The target is an antibiotic biosynthesis monooxygenase from Hydrogenedentes bacterium.

Target sequence: MISVIAKIPLQEGKADEFTEAFKEVAKGVATEEGNFLYSLNFSKKEPDLAVIMERYQDKEALGVHSESDHYKAFGPRIKDLVAGPPEVVIMKEIIVA

Starting binder sequence: SKNPTKEELEDLPIIYKRMSLILDADAPFRVIFTVFDENDKIIGTRSFVFTIKELEEFLRENQ

Structure prediction before any mutation:
């Protein structure tokens, strides 16, 4: 299984707008048979840093997500909300409890 | 200079598709991969910084 952490710096005060866009893409992600986690997270320390935690069966499933109509619709909604360089961490799941 | 492993090269086209939808061509982003030894033990990370334009060009040159 593959784990992904996407960290997206947002313009100040845009977390609610990002969250609304995320709710819509998350409905589409729920139809992906190869996705096992798709969560949006904010920490108290970094209220403008959107953290998306994701789990996929394999690289094919990650590709299906990236090419999906719901993801393609998500991009334009958040493009103007981004304030700095995103960071994407691609990981292999070693142990899952 | 960027010298990704074979496995990392397989992931980069997927990352390109993902990031190109949310960033302009000259906007930077970072991708981080785990590094394994010959026994599949995690020994660190490798980090690459690209713009969308740079990654597109890199993928064309490494196809």
């Amino acid at each position: 299984m593959i784990s992904v952490i996407a960290k997206i710096p947002l313009q100040e005060g845009k977390a609610d707008e990002f969250t609304e866009a995320f709710k819509e893409v998350a409905k589409g992600v729920a139809t992906e048979e190869g996705n096992f986690l798709y969560s949006l997270n904010f920490s108290k320390k970094e209220p403008d840093l959107a953290v998306i935690m994701e789990r996929y069966q394999d690289k094919e499933a990650l590709g299906v997500h990236s090419e999906s109509d719901h993801y393609k619709a998500f991009g334009p909604r958040i493009k103007d909300l981004v304030a700095g360089p995103p960071e994407v961490v691609i990981m292999k799941e070693i142990i899952v409890a | 200079s960027k010298n990704p492993t074979k496995e990392e090269l397989e992931d980069l086209p997927i990352i390109y598709k993902r990031m190109s939808l949310i960033l302009d061509a000259d906007a930077p982003f970072r991708v981080i991969f785990t590094v394994f030894d010959e026994n599949d033990k995690i020994i660190g990370t490798r980090s690459f910084v690209f713009t969308i334009k740079e990654l597109e060009e890199f993928l064309r040159e490494n196809q």

All structures and binding effects described here are inferred by computation, and none has been measured.

## Trial 1: Position 33

What happens when F33Y adds a hydroxyl to a ring on the binder's first strand? The mutation is predicted to destabilize the complex and is dropped. Tyr33 rests against the target's Ile90 just as Phe33 does, so the contacts do not explain the loss. A polar hydroxyl may be poorly accommodated in these nonpolar surroundings.

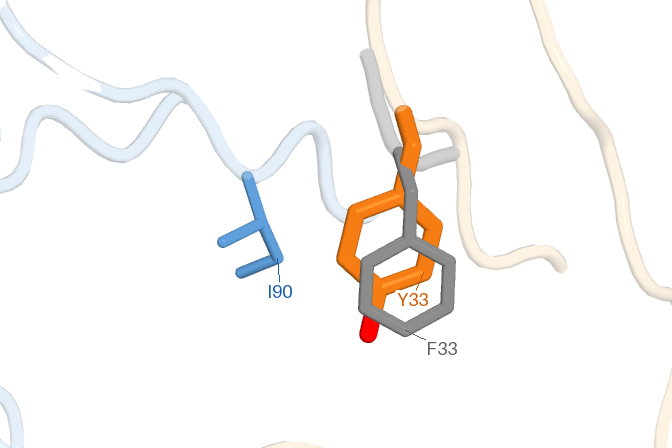
F33Y beside the target's Ile90, with the old side chain in gray, the new one in orange and target residues in blue. Here and below, any dashes link polar atoms that lie close in one sampled model; the description keeps to bonds found in a majority of the models.

## Trial 2: Positions 29 and 32

How does the same strand respond to F29V with I32T? Predicted affinity decreases, and the starting design stays. Val29 still meets the target's Pro86, though with a smaller side chain than phenylalanine. Thr32 keeps the backbone hydrogen bonds to the target's Val88 and Ile90 and adds a hydrogen bond to Glu87, which loses its salt bridge with the binder's Arg30. Either mutation could be responsible.

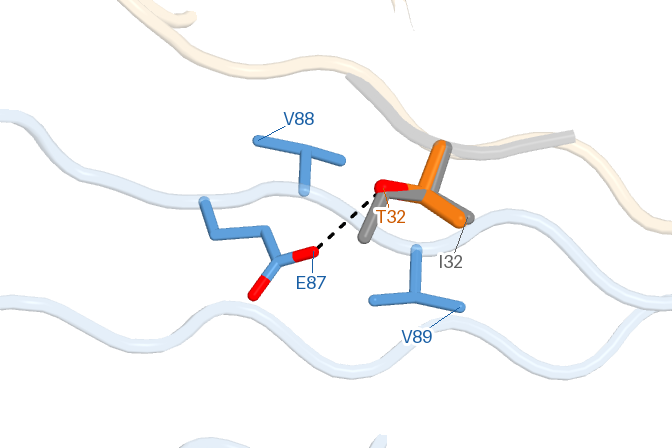
I32T with the target's Glu87, Val88 and Val89.

## Trial 3: Positions 21 and 42

What follows from combining L21A, in the binder's first helix, with I42L in a loop? The pair is predicted to be beneficial, and this becomes the best design so far. Ala21 keeps the leucine's contact with the target's Tyr71 but no longer reaches Lys72. Ile42 only grazes the target's Ile94, and Leu42 has no lasting contact.

Elsewhere, the binder's Ile14 gains contact with the target's Lys59, and its Thr34 hydrogen-bonds to the Ile90 backbone. The binder may settle more closely against the target, though neither mutation can be credited alone.

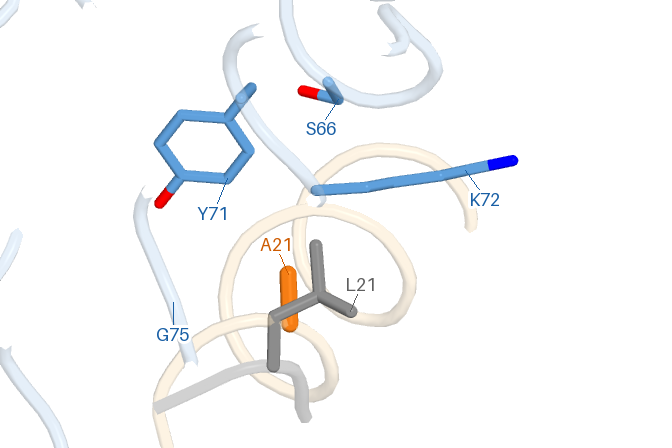
L21A with the target's Ser66, Tyr71, Lys72 and Gly75.

## Trial 4: Positions 32 and 36

How does I32T fare when paired with F36Y? Together they are predicted to stabilize the complex, and both join the best design so far. Thr32 again hydrogen-bonds to the target's Glu87, at the expense of that residue's salt bridge with the binder's Arg30. Tyr36 retains the ring's contacts with the target's Lys92 and Ile94 and adds a hydrogen bond to the Lys92 backbone.

Both new hydroxyls thus find partners, a plausible source of the gain. The contrast with trial 2 casts suspicion on F29V there, although the designs differ in other ways too.

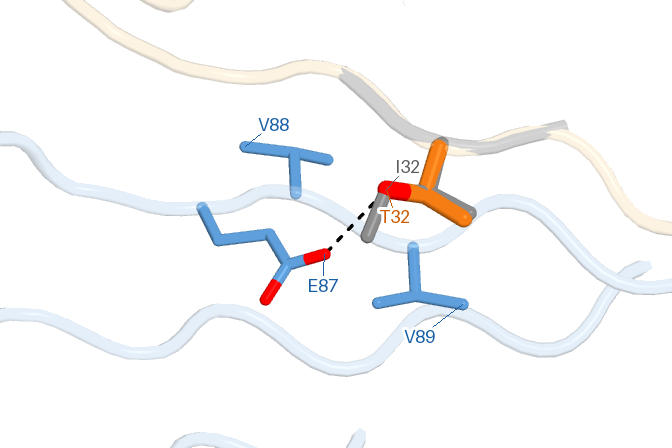
I32T alongside the target's Glu87, Val88 and Val89.

## Trial 5: Positions 30 and 32

What if R30A and T32L make the strand less polar? Predicted affinity falls sharply, and neither is kept. Ala30 preserves the backbone hydrogen bonds to the target's Pro86 and Val88, while Leu32 touches Glu87 but cannot hydrogen-bond to it as threonine does. The target's Ile90 also loses its hydrogen bonds with the binder's Thr34 and its contact with Ile15.

Leucine favors strands less than the beta-branched threonine and isoleucine do, which may loosen the pairing between the proteins.

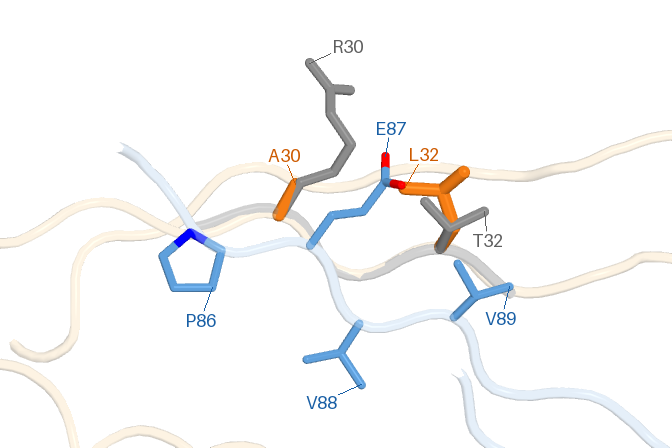
T32L and R30A with the target's Pro86, Glu87, Val88 and Val89.

## Trial 6: Positions 7 and 22

What do E7Y and I22A do to the binder's first helix? They are predicted to be highly damaging and are discarded. Residue 7 only brushes the target's Lys59, whether it is glutamate or tyrosine. Ile22, however, sits against the target's Ile78, whereas Ala22 just skims Tyr71, Gly75 and Lys79. The lost hydrophobic contact is the likelier cause, though it is not tested alone.

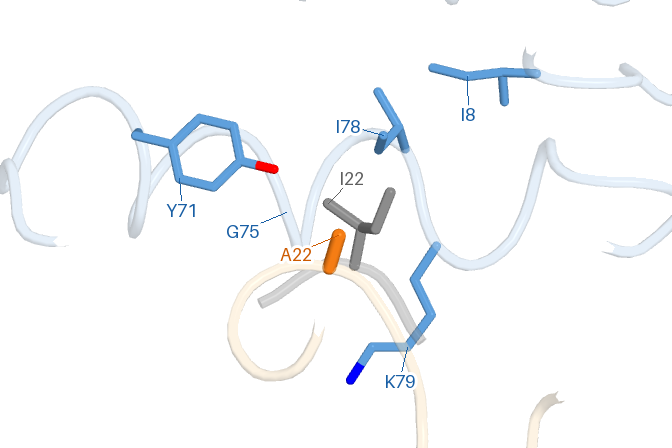
I22A with the target's Ile8, Tyr71, Gly75, Ile78 and Lys79.

## Trial 7: Position 15

How does the helix respond to I15N? This mutation is predicted to diminish binding greatly, so Ile15 stays. The isoleucine lies against the target's Ile90, while asparagine makes only glancing contact with Val88 and Ile90. The salt bridge to the target's Lys59 also passes from the binder's Glu10 to Glu7. An amide probably suits this hydrophobic patch poorly, since it gives up water without finding a hydrogen-bond partner.

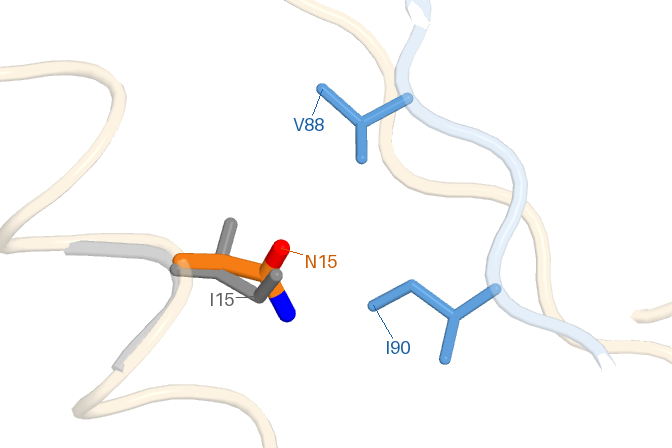
I15N with the target's Val88 and Ile90.

## Trial 8: Positions 17 and 30

What is the effect of replacing positive charges through K17N and R30N? The pair is predicted to be deleterious and is set aside. In the binder's helix, Lys17 forms a salt bridge with the target's Glu67, whereas Asn17 offers it a neutral hydrogen bond and leans on Ser66. Asn30 keeps the arginine's backbone bonds and its contact with the target's Glu87. Weaker attraction to these glutamates could explain the decline, with the clearer change at position 17.

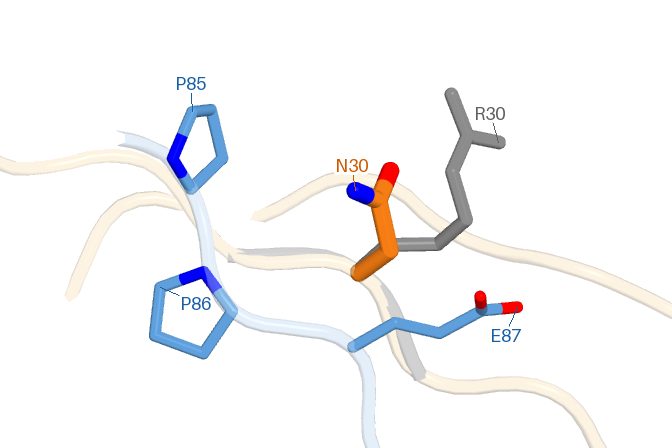
R30N with the target's Pro85, Pro86 and Glu87.

## Trial 9: Positions 18 and 29

How does the binder fare with R18W in the helix and F29R in the strand? The combination is predicted to destabilize the complex severely and is rejected. No reliable binding arrangement emerges, so the new contacts are unknown.

In the best design so far, Arg18 forms a salt bridge with the target's Glu54 and contacts Tyr71, while Phe29 lies against Pro86. Tryptophan may be too bulky for the first site, or arginine too polar for the second.

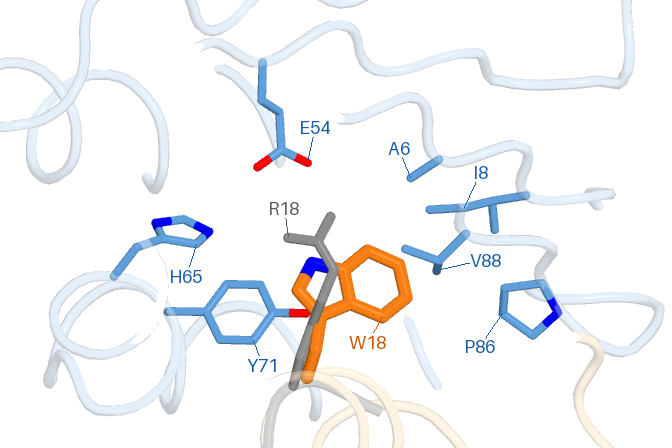
R18W with the target's Ala6, Ile8, Glu54, His65, Tyr71, Pro86 and Val88.

## Trial 10: Position 33

What does F33L, a swap between hydrophobic residues, do? Predicted affinity decreases, and Phe33 is retained. Leu33 still touches the target's Ile90, so the contacts again offer little explanation. With tyrosine also disfavored, the site seems to prefer the size and shape of an unsubstituted ring, perhaps partly for the binder's own packing.

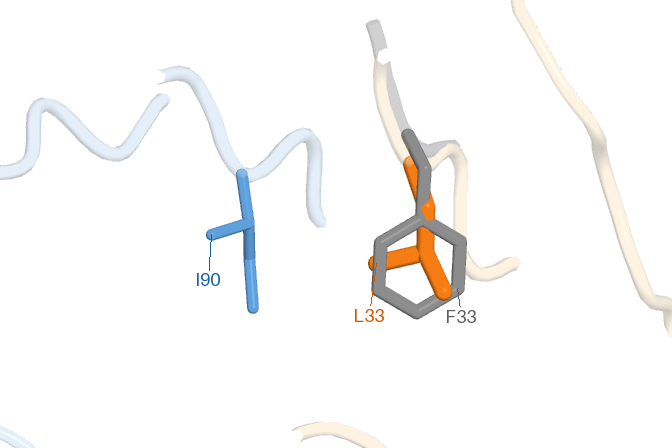
F33L beside the target's Ile90.

## Trial 11: Positions 19 and 22

What comes of putting M19K and I22W into the helix? They are predicted to be strongly deleterious, and neither is carried forward. The variant cannot be placed on the target with any certainty. Met19 normally contacts the target's Pro86, and Ile22 its Ile78. A charge in the first nonpolar site or a large ring in the second could disrupt the fit, but the causes cannot be separated.

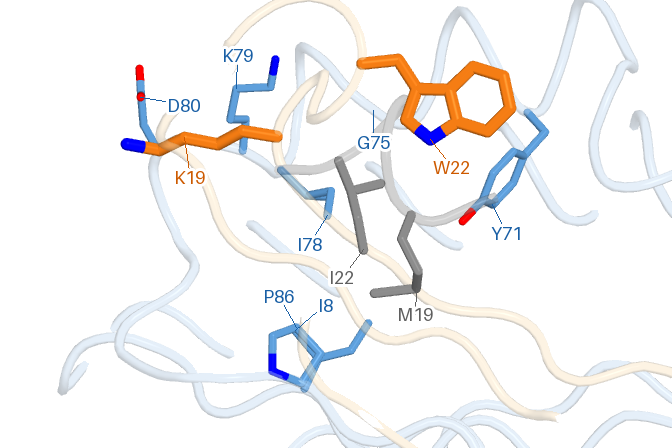
I22W and M19K laid onto the earlier design's pose, with the target's Ile8, Tyr71, Gly75, Ile78, Lys79, Asp80 and Pro86.

## Trial 12: Positions 7 and 33

What results from E7D together with F33E? The pair is predicted to diminish binding and is not adopted. Asp7, like the glutamate before it, only grazes the target's Lys59. Glu33 gives up most of the phenylalanine's contact with the target's Ile90. A carboxylate is a poor partner for isoleucine, so F33E is the likelier cause, consistent with the earlier preference for phenylalanine here.

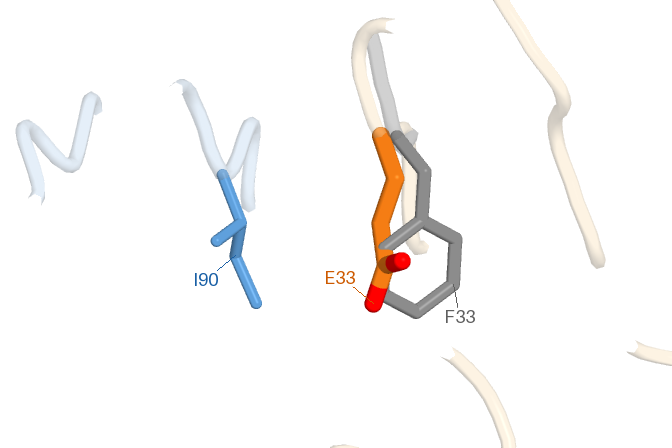
F33E beside the target's Ile90.

## Trial 13: Positions 14 and 30

What happens when I14H accompanies R30A? The combination is predicted to be neutral, leaving the best design so far unchanged. His14 keeps the isoleucine's contacts with the target's Leu62 and Gly63 and hydrogen-bonds to the Lys59 backbone. Lys59 in turn loses its close packing with the binder's Asp11, and its salt bridge with Glu10 becomes a simple contact.

Ala30 maintains the strand's backbone bonds. Unless His14 masks a cost, the arginine side chain is dispensable, which points toward T32L as the problem in trial 5.

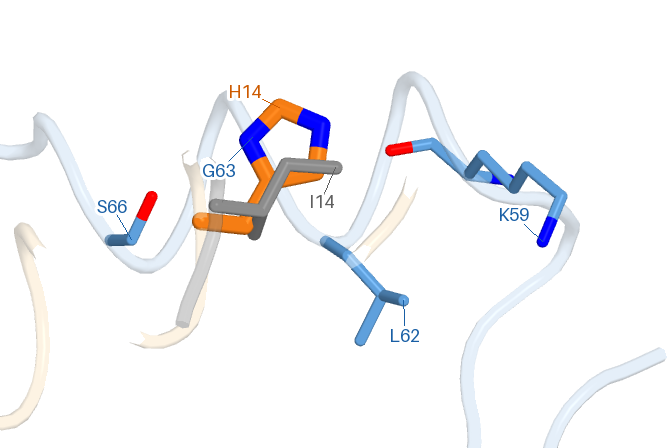
I14H with the target's Lys59, Leu62, Gly63 and Ser66.

## Trial 14: Position 29

How does F29M, which trades a ring for a flexible chain, affect the complex? Predicted affinity drops steeply, so Phe29 stays. Its ring rests on the target's Pro86, whereas Met29 only skims Pro85 and Pro86. Aromatic faces stack well against proline, and losing that arrangement could also account for the declines in the trials containing Val29 and Arg29.

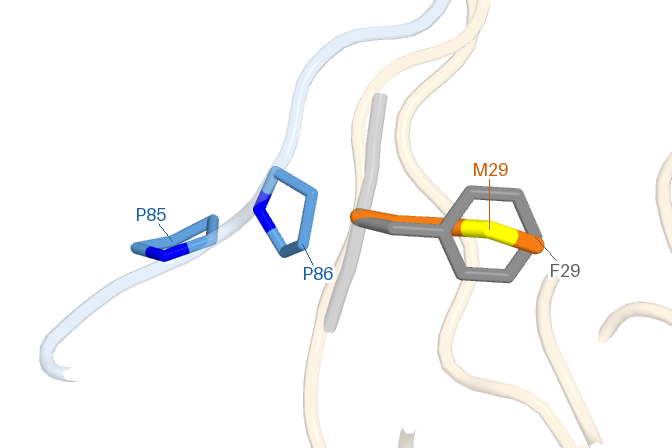
F29M with the target's Pro85 and Pro86.

## Trial 15: Position 11

What does D11F do near the start of the helix? It is predicted to boost binding and becomes part of the best design so far. Asp11 contacts only the target's Lys59, with which it forms a salt bridge. Phe11 gives up that bridge but stays against the lysine and also reaches Ile2, Leu62 and Ile90. The binder's Glu10 keeps its own bridge to Lys59 and now nestles against it too. These largely nonpolar surroundings appear to suit a hydrophobic side chain better than a carboxylate.

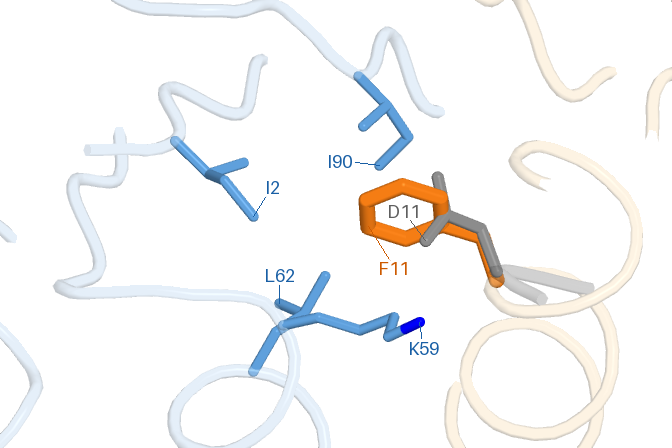
D11F with the target's Ile2, Lys59, Leu62 and Ile90.

## Trial 16: Positions 10 and 23

What follows from E10W in the helix and L23V in the loop after it? They are predicted to be damaging, and both are dropped. Trp10 touches the target's Lys59 and hydrogen-bonds to it through the backbone, but cannot form the glutamate's salt bridge. Val23, like leucine, meets the target's Pro86. The target's Val88 exchanges contact with the binder's Met19 for Ile15, Arg18 and Val31.

With Asp11 already gone, losing the remaining acidic partner of Lys59 may matter, though the shorter valine could also contribute.

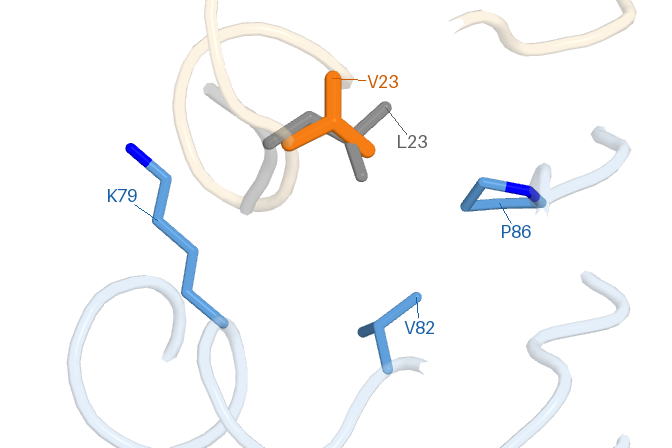
L23V with the target's Lys79, Val82 and Pro86.

## Trial 17: Positions 14 and 34

How does shrinking one side chain and enlarging another, through I14S and T34W, turn out? The pair is predicted to be tolerated without real gain, so it is not adopted. Ser14 keeps contact with the target's Leu62, loses Lys59 and Gly63, and gains a backbone hydrogen bond to Ser66.

On the strand, Trp34 preserves the backbone pairing with the target's Ile90 and the contact with Met91, trading threonine's side-chain hydrogen bond for contact with Val89. Both positions may be permissive, or their effects may cancel.

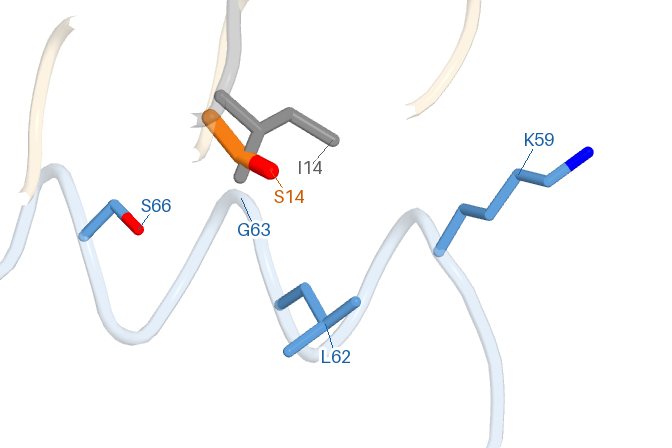
I14S with the target's Lys59, Leu62, Gly63 and Ser66.

## Trial 18: Position 11

What is the effect of F11L? Predicted affinity is essentially unchanged, and Phe11 stays. Leu11 contacts only the target's Lys59, losing Ile2, Leu62 and Ile90, and the binder's Glu10 lies less closely against that lysine. The contacts do not explain this tolerance. It suggests that the gain in trial 15 owes more to replacing aspartate with a hydrophobic residue than to the ring's longer reach.

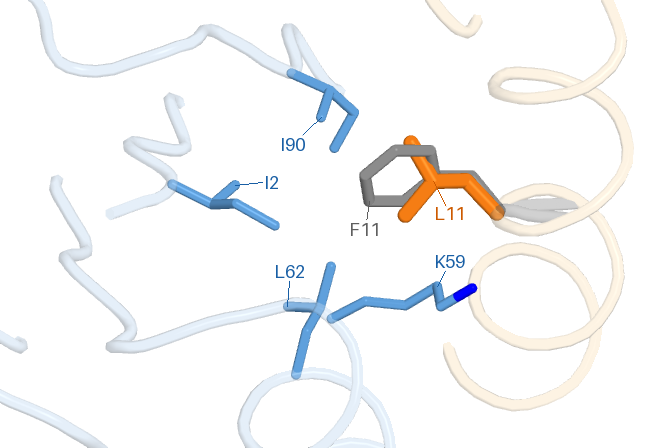
F11L with the target's Ile2, Lys59, Leu62 and Ile90.

## Trial 19: Positions 18 and 19

What happens when R18L and M19F make the helix more hydrophobic? The pair is predicted to be neutral and is not carried forward. Leu18 loses the salt bridge to the target's Glu54, but keeps the contact and backbone hydrogen bond with Tyr71 and adds contact with Ser66. Phe19 meets the target's Pro86 and Val88 as methionine does, and the binder's Ile15 and Val31 now reach Val88 too. Added nonpolar contact may offset the lost salt bridge, so Arg18 does not appear indispensable.

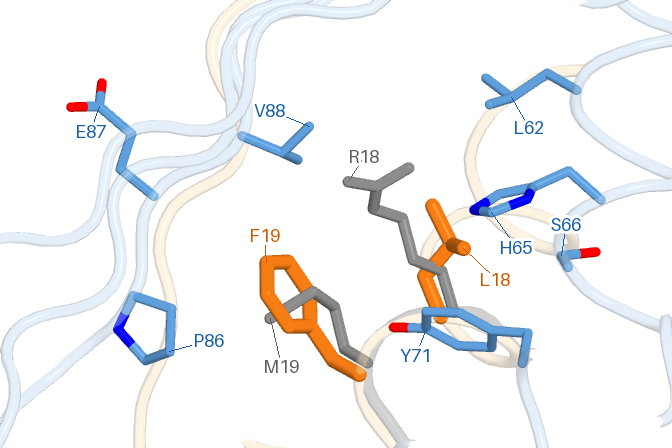
R18L and M19F with the target's Leu62, His65, Ser66, Tyr71, Pro86, Glu87 and Val88.

## What the predictions favor

The best design overall comes from trial 15 and carries D11F, L21A, I32T, F36Y and I42L. Its predicted affinity is far higher than that of the starting binder, and its interface is modelled with confidence.

Final binder sequence: SKNPTKEELEFLPIIYKRMSAILDADAPFRVTFTVYDENDKLIGTRSFVFTIKELEEFLRENQ

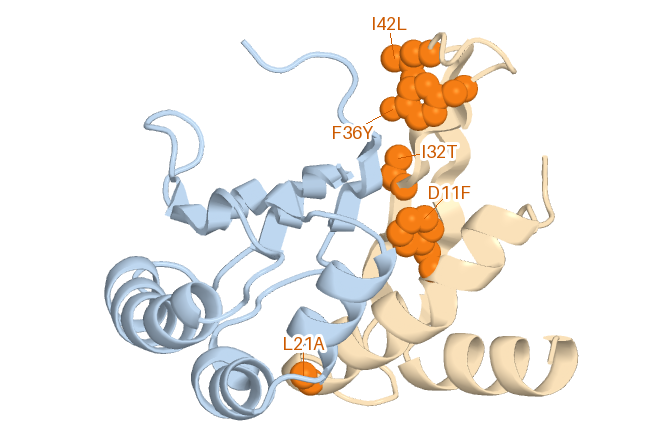
The whole final complex, with the target in pale blue, the binder in pale orange and the side chains that differ from the start as orange spheres.

The predictions favor a binder strand that pairs with the target's backbone from Pro86 to Ile90, through binder positions 30, 32 and 34. Along it, phenylalanine is preferred at 29, against the target's Pro86, and at 33, against Ile90. Thr32 and Tyr36, favored as a pair, offer hydroxyls to the target's Glu87 and Lys92 backbone.

On the binder's helix, the predictions favor hydrophobic side chains: phenylalanine or leucine at 11 by the target's Lys59, isoleucine at 15 against Ile90, methionine or perhaps phenylalanine at 19 against Pro86, and isoleucine at 22 against Ile78. Alanine suffices at 21. The binder's Glu10 and Lys17 seem worth keeping opposite the target's Lys59 and Glu67. Positions 14, 18, 30 and 34 accept some substitutions, though the evidence comes only from paired mutations.

The clearest things to avoid are a polar residue at binder position 15 and replacement of the phenylalanines at 29 and 33. Paired mutations also argue, less directly, against tryptophan at 18, lysine at 19, a much smaller or larger side chain at 22, and leucine at 32.